# Reading substitutions in a minibinder against a DUF86 protein

A surface rich in charged side chains poses an awkward chemical problem. Water already solvates those groups well, so a binder that covers them must compensate for the water it displaces while finding enough nonpolar surface to pack against. The site considered here, on a DUF86 domain-containing protein from Methanomicrobiales, is such a surface. Its helices and loops carry many carboxylates, interspersed with basic, polar and aliphatic side chains.

Target sequence: MKDDSVYLRHILDEIAFLERIAKDRTLNDLINDDYFSHAVRSAIEVIGEAANNVPESVKGEYPDLPWKEMAALRNRIIHGYFRIDYSIVWDVIVNDLPEVKPAIFTILRDMDQHS

The starting design is a helical minibinder of 71 residues that meets the target mainly through its first and third helices.

Starting sequence: PSPYRFFLKRFPPEERGEAAELFEGAKEYLTDDEYADFFIFMLARGRGLVSDEEAEAYIARVRAIFAERAQ

Folding the sequences together gives this model.
Amino acid sequence: MKDDSVYLRHILDEIAFLERIAKDRTLNDLINDDYFSHAVRSAIEVIGEAANNVPESVKGEYPDLPWKEMAALRNRIIHGYFRIDYSIVWDVIVNDLPEVKPAIFTILRDMDQHS
Amino acid sequence: PSPYRFFLKRFPPEERGEAAELFEGAKEYLTDDEYADFFIFMLARGRGLVSDEEAEAYIARVRAIFAERAQ
């Protein structure tokens, strides 16, 4: 028996982690601070892997979420695409992932009400 | 409902219809690795980091893939 909410909680936790570590940081930190860039890459890897593992039935109920895009960002990073523009990754962290977080909360709340 | 709404706001209004159409085709016809490349390209294009000439060449190749795999 599979706990469908586990991967959603992983996504939520890693977005929150990214928000914490990016606070008061800049794009230049992502480019030049190896510890910071490694932490960001690790978080994106967890997010993308978790998005891949969310059951297709859940993804089908919430087609408005960027499930494939979260996985795509991970694939780009882990396959050694060193030409990836750090400004693109930074923009996603600052501007896009925060919008995903409340959507994940909504899914988790819906699952709780149906259990 | 469109998951690329998170990213579409970065495109000039006149490009948003084409961008939305390309994302839909990419989800249907591209492999996961191809989609990753497409997604990063579209983010770069939406930020003005890709010239019109580069974008036209890339989009033409992507549309050719859609046409081949739709057969």

All structures and binding effects described here are computed, and none is measured. Each candidate is made from the incumbent, the best design so far, and compared with it. Substitutions carry forward only when their candidate becomes the incumbent.

## Candidate 1: R5N and R47E

Predicted affinity with R5N and R47E shows no real departure from the starting design, which remains the incumbent. Binder position 5, in helix 1, has no lasting target contact as either residue. In helix 3, Arg47 hydrogen-bonds to the side chain and backbone of target Ser87 and lies against target Asp91. Glu47 gives up the backbone bond and puts a like charge near Asp91, but adds packing on target Ile88. These effects may offset one another.

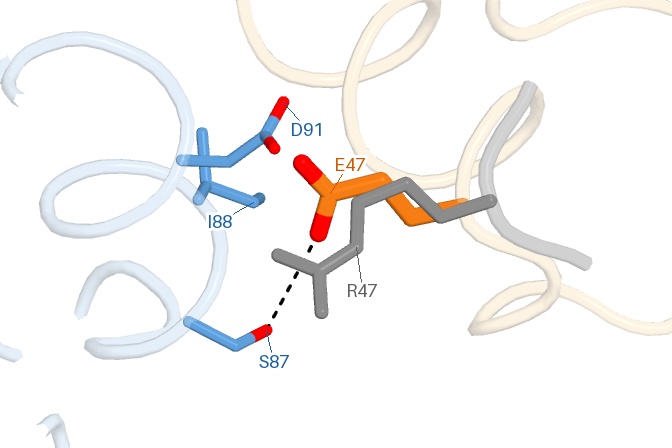
R47E beside target Ser87, Ile88 and Asp91, with the old side chain gray, the new one orange and target residues blue. These views use one predicted model apiece and draw its polar contacts as dashes; the text follows the consensus of the predictions, so the two can differ.

## Candidate 2: D33E

Against the incumbent, D33E is predicted to leave binding about the same, and it is not kept. Asp33, in binder helix 3, only grazes target Asn75, and the longer glutamate finds no steady partner. Binder Arg47 also loses a hydrogen bond to target Ser87, apparently at little cost.

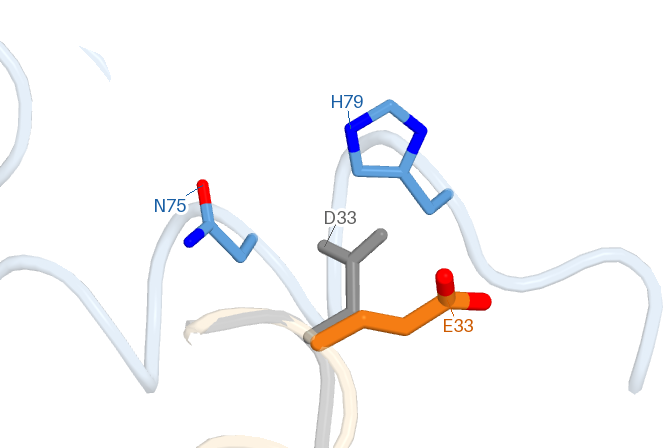
D33E with target Asn75 and His79.

## Candidate 3: P3G

Scoring P3G suggests much better predicted binding, and this candidate becomes the incumbent. In binder helix 1, proline and glycine alike brush target Glu69 and the target loop from Pro63 to Pro66. Elsewhere, binder Arg47 gains a salt bridge to target Asp96 and loses a hydrogen bond to target Ser87, while binder Lys27 loses its bridge to target Glu69.

These contacts do not readily explain so large a gain. Glycine has no side chain and allows backbone angles that proline forbids, so it may let the helix settle more comfortably against the loop.

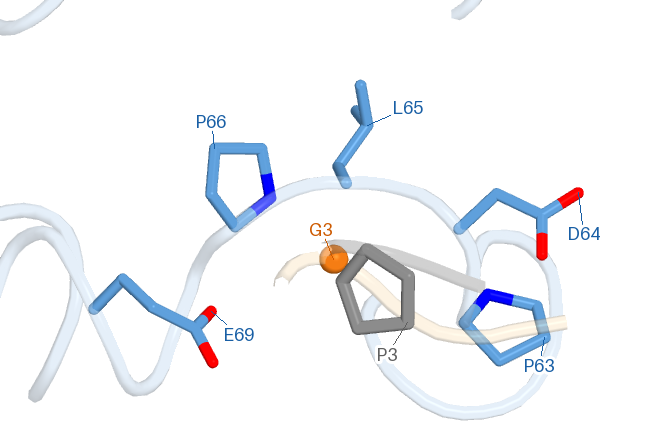
P3G with target Pro63, Asp64, Leu65, Pro66 and Glu69.

## Candidate 4: L43P

Computed affinity for L43P shows a steep decline from the incumbent. Leu43, in binder helix 3, rests against target Ile88, whereas the proline variant cannot be placed reliably on the target. Proline lacks the amide hydrogen needed within a helix, so it probably distorts this one while also removing a nonpolar contact.

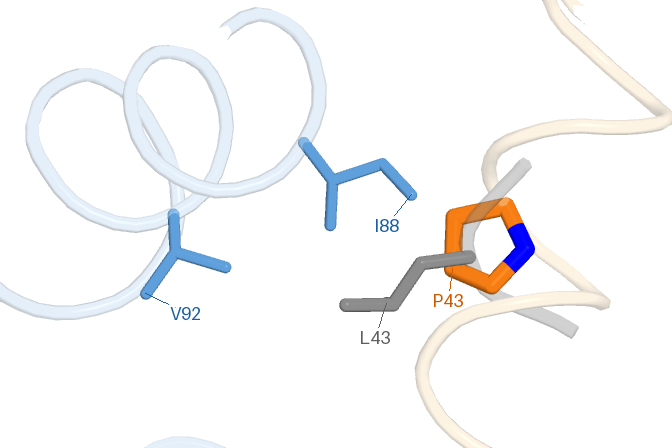
L43P with target Ile88 and Val92.

## Candidate 5: Y35D

Against the incumbent, Y35D is predicted to make a far poorer binder. Tyr35, in binder helix 3, lies across target Lys68, Glu69 and Ala72 and hydrogen-bonds to Glu69. The aspartate variant yields no trustworthy bound arrangement. A likely reason is that it removes the broad ring and brings negative charge toward a target carboxylate.

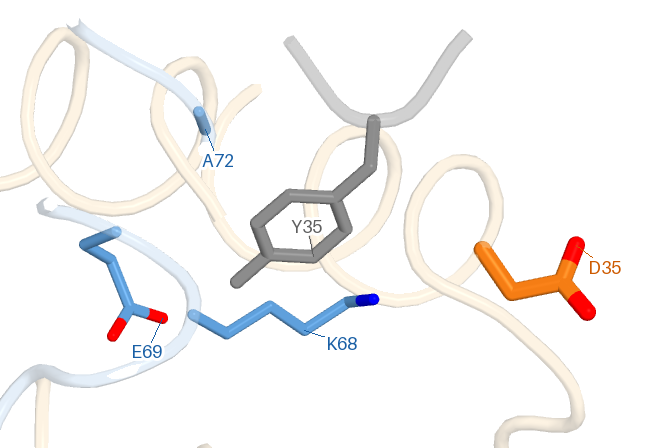
Y35D, laid onto the earlier design's pose, with target Lys68, Glu69 and Ala72.

## Candidate 6: G3Y

Scoring G3Y points to much weaker predicted binding, so glycine stays. Where binder Gly3 skims the target loop, tyrosine presses against target Asp64 and Glu69. More contact need not be favorable: a bulky ring here may hold helix 1 away from its preferred position or shield those carboxylates from water.

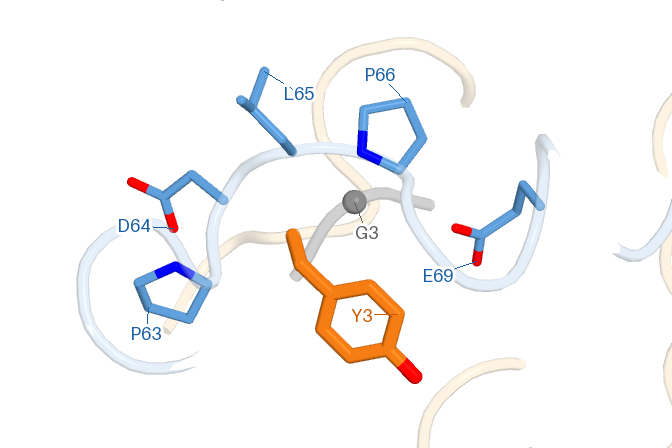
G3Y with target Pro63 through Pro66 and Glu69.

## Candidate 7: L43H

Modelled affinity with L43H falls far below the incumbent's. Histidine keeps leucine's contact with target Ile88 and also reaches target Asp91. At the binder's amino terminus, Pro1 now meets target Lys59, Ser2 hydrogen-bonds to target Glu69, and Gly3 forms a backbone hydrogen bond with target Leu65. These additions do not rescue the candidate, perhaps because a polar ring is a poor replacement for leucine beside an isoleucine.

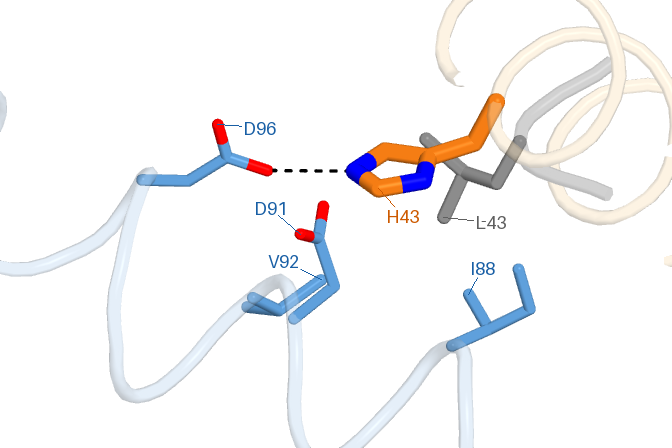
L43H with target Ile88, Asp91, Val92 and Asp96.

## Candidate 8: D37E

D37E is predicted to leave binding essentially unchanged, and the incumbent stands. Asp37, in binder helix 3, forms a salt bridge with target Arg76, which glutamate only brushes. The bridge may be worth little overall, as is common when water can solvate both partners.

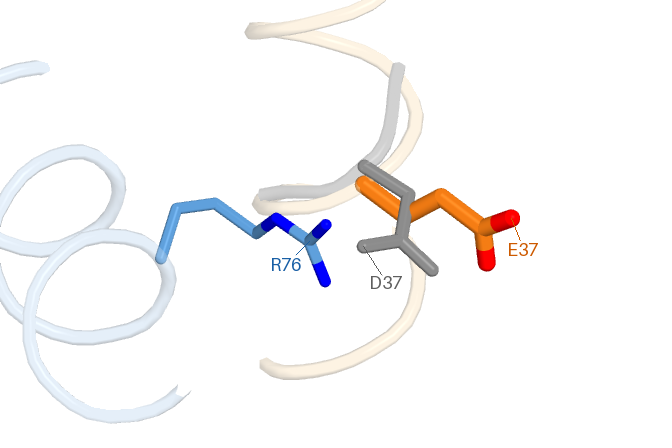
D37E with target Arg76.

## Candidate 9: F7K

Scoring F7K suggests a large loss of predicted binding. Phe7, in binder helix 1, packs against target Pro66, Glu69 and Asp96, and with lysine the binder's placement becomes uncertain. A positive charge might look attractive between acidic residues, but a flexible chain probably cannot replace the flat surface that the ring offers to proline and the neighboring side-chain carbons.

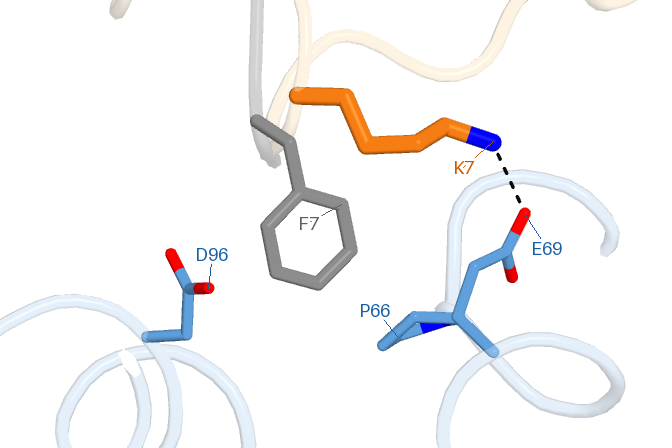
F7K with target Pro66, Glu69 and Asp96.

## Candidate 10: Y35E

Expected affinity for Y35E drops sharply from the incumbent's. The binder gives up the tyrosine that covers target Lys68, Glu69 and Ala72, and no dependable complex emerges. Glutamate reaches farther than aspartate yet also fares badly, which suggests that the trouble lies in the missing ring, the negative charge or both.

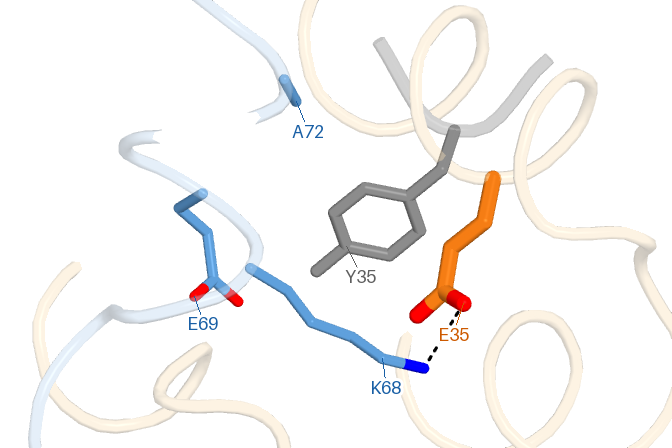
Y35E with target Lys68, Glu69 and Ala72.

## Candidate 11: P1I

Against the incumbent, P1I is predicted to give a poorer binder. Pro1, in the binder's terminal loop, makes glancing contact with target Pro63, and isoleucine packs against it more fully. That apparently reasonable nonpolar contact does not explain the decline.

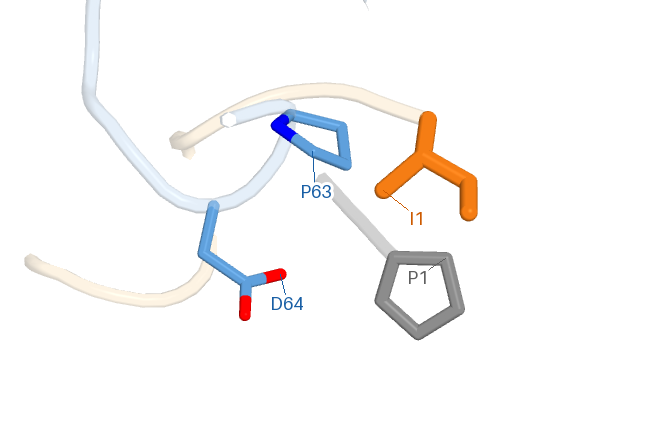
P1I, with the old binder laid onto the new pose, beside target Pro63 and Asp64.

## Candidate 12: G3L

Scoring G3L indicates far poorer predicted binding. Leucine leans on target Glu69, in place of glycine's light contact with that residue and the target loop. Proline, tyrosine and leucine all rank well below glycine at binder position 3, so the simplest inference is that this spot has little room for a side chain.

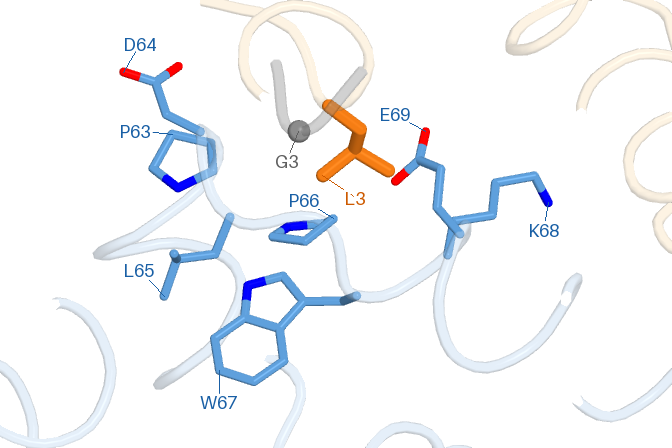
G3L with the target stretch from Pro63 to Glu69.

## Candidate 13: K27E

Predicted affinity with K27E declines from the incumbent's. Lys27, in binder helix 2, lies against target Lys68. Reversing the charge might seem to invite a salt bridge, but glutamate makes no persistent target contact. Binder Ser2 and the Gly3 backbone gain hydrogen bonds to target Glu69, while binder Arg47 loses its bridge to target Asp96. The cost may come from the lost packing or from this wider rearrangement.

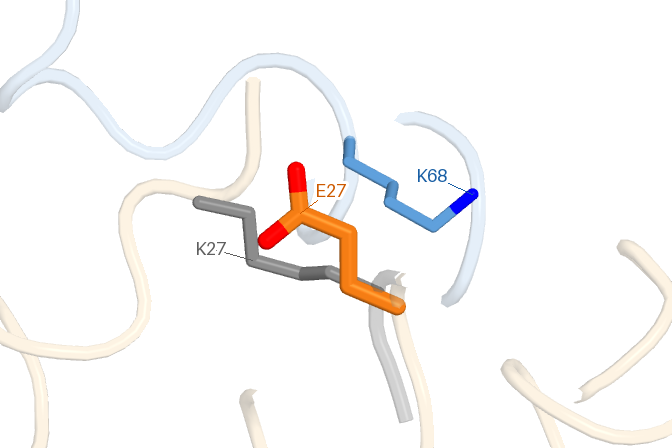
K27E with target Lys68.

## Candidate 14: R47M

Against the incumbent, R47M is predicted to make a better binder, and it carries forward with P3G. In binder helix 3, Arg47 forms salt bridges with target Asp91 and Asp96, whereas methionine lies along target Ser87, Ile88 and Asp91. Meanwhile, binder Lys9 takes up a bridge to Asp96, packs against target Asn95 and hydrogen-bonds to its backbone. The gain plausibly reflects a better division of labor, with methionine supplying packing and lysine pairing with the acid.

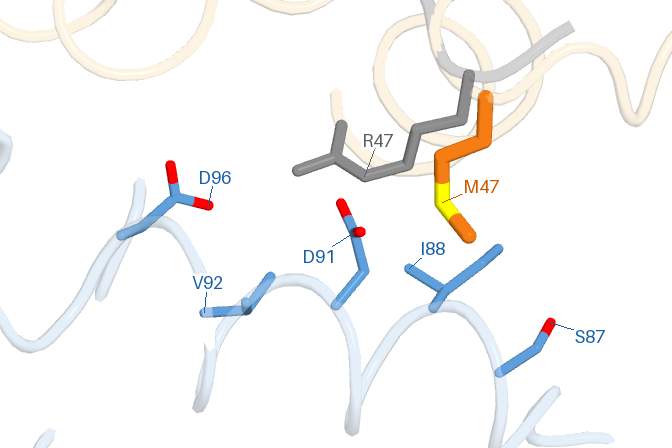
R47M with target Ser87, Ile88, Asp91, Val92 and Asp96.

## Candidate 15: F6M and L49K

Scoring F6M with L49K suggests stronger predicted binding, and both substitutions join the incumbent. In binder helix 1, Met6 retains phenylalanine's contacts with target Pro66, Glu99 and Val100 and adds target Asp96. In a binder loop, Leu49 scarcely reaches target Asp85, Ser87 and Ile88, while Lys49 forms a salt bridge with Asp85 and a hydrogen bond to Ser87. Flexible packing and charge pairing could each help, but their contributions cannot be separated here.

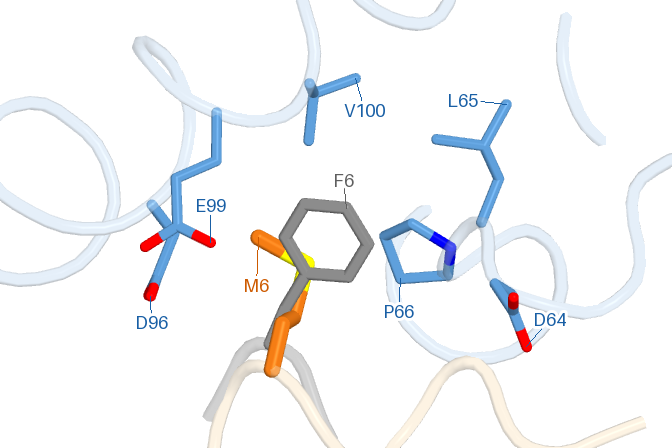
F6M with target Asp64, Leu65, Pro66, Asp96, Glu99 and Val100.

## Candidate 16: F39L

Computed affinity for F39L is lower than the incumbent's. Phe39, in binder helix 3, spans target Glu69 and Ala72, but leucine reaches only Glu69. Both side chains are nonpolar, so the loss probably reflects the size and shape of the ring.

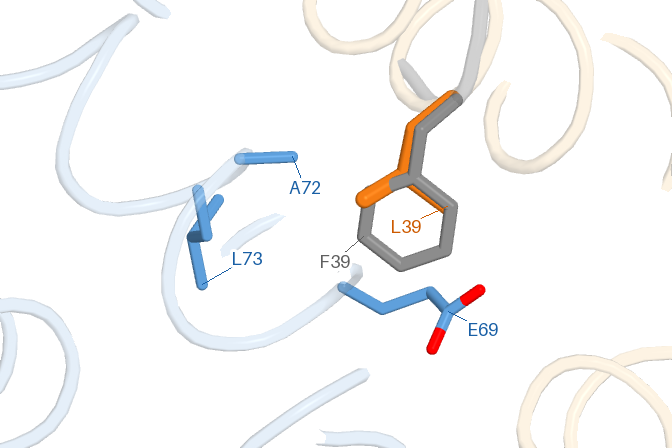
F39L with target Glu69, Ala72 and Leu73.

## Candidate 17: K9M and F39Y

Together, K9M and F39Y are predicted to leave the binder much weaker than the incumbent. In binder helix 1, Lys9 engages target Asn95 and bridges to target Asp96 and Glu99, while methionine holds no steady contact. Binder Tyr39 keeps phenylalanine's packing on target Glu69 and Ala72, and binder Ser2 loses its hydrogen bond to target Asp64. Losing the lysine network is the more visible explanation, but a penalty from tyrosine's added hydroxyl cannot be excluded.

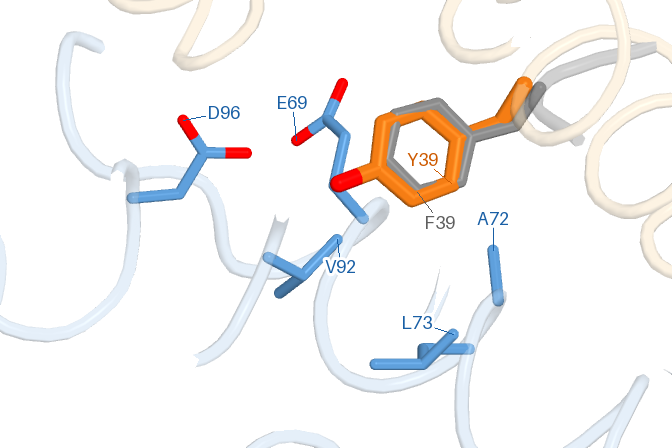
F39Y with target Glu69, Ala72, Leu73, Val92 and Asp96.

## Candidate 18: D33E and L43R

Scoring D33E with L43R suggests much poorer predicted binding. Binder position 33 trades a hydrogen bond to target Asn75 for a faint contact with target His79. Binder Arg43 preserves leucine's contact with target Ile88 and adds salt bridges to target Asp91 and Asp96. However, binder Lys9 loses its bridge to Asp96 and its bond to the target Asn95 backbone, and binder Ala36 no longer packs against target Asn75. Arginine may be competing with Lys9 while placing charge where nonpolar packing is preferred.

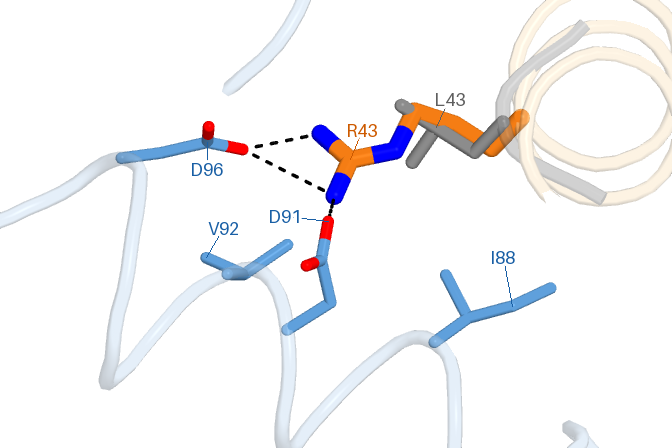
L43R with target Ile88, Asp91, Val92 and Asp96.

## Candidate 19: D33E

Predicted affinity with D33E alone is about level with the incumbent's, so aspartate stays. In this background, either acid at binder position 33 hydrogen-bonds to target Asn75. This isolates the substitution and points to L43R as the likely source of the preceding candidate's loss.

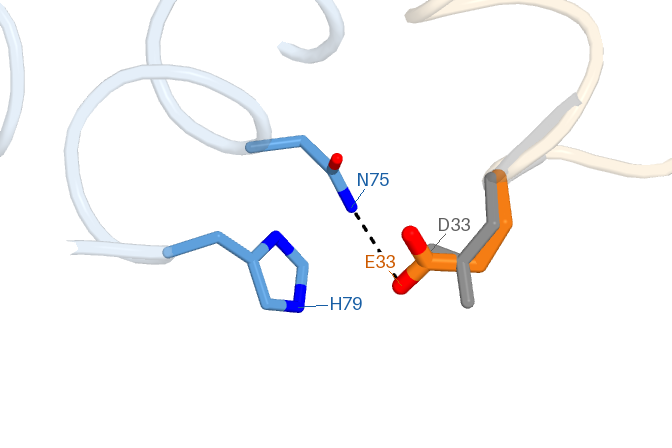
D33E beside target Asn75 and His79.

## The resulting design

The best design overall is candidate 15, which carries P3G, F6M, R47M and L49K. It is predicted to bind far better than the starting design, and its interface is modelled with confidence.

Final sequence: PSGYRMFLKRFPPEERGEAAELFEGAKEYLTDDEYADFFIFMLARGMGKVSDEEAEAYIARVRAIFAERAQ

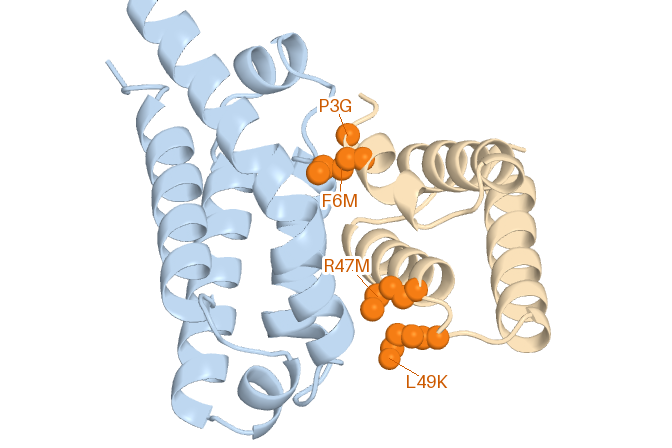
The final complex, with the target pale blue, the binder pale orange and side chains that differ from the start as orange spheres.

## What this target wants from a binder

Along binder helix 1, the predictions favor glycine at position 3 over proline, leucine or tyrosine. In the final model, the backbones of binder Ser2 and Gly3 hydrogen-bond to that of target Pro63, consistent with a close approach. Position 7 favors its aromatic ring, set against target Pro66, over lysine. Binder Lys9 and Arg10 supply positive charge to the target's acidic patch of Asp91, Asp96 and Glu99, although Lys9 is varied only in a pair and Arg10 is untested.

Along binder helix 3, the predictions favor aromatic and aliphatic packing: Tyr35 and Phe39 around target Glu69, and Leu43 and Met47 against target Ile88. Binder Met6 and Lys49 are favored jointly, with the lysine reaching target Asp85. Binder positions 33 and 37 accept either acidic side chain.

The predictions disfavor acids at binder positions 27 and 35, isoleucine at 1, leucine at 39, and proline, histidine or arginine at 43. For all the charge on this target, they favor keeping the binder's nonpolar contacts intact and arranging complementary charges around them.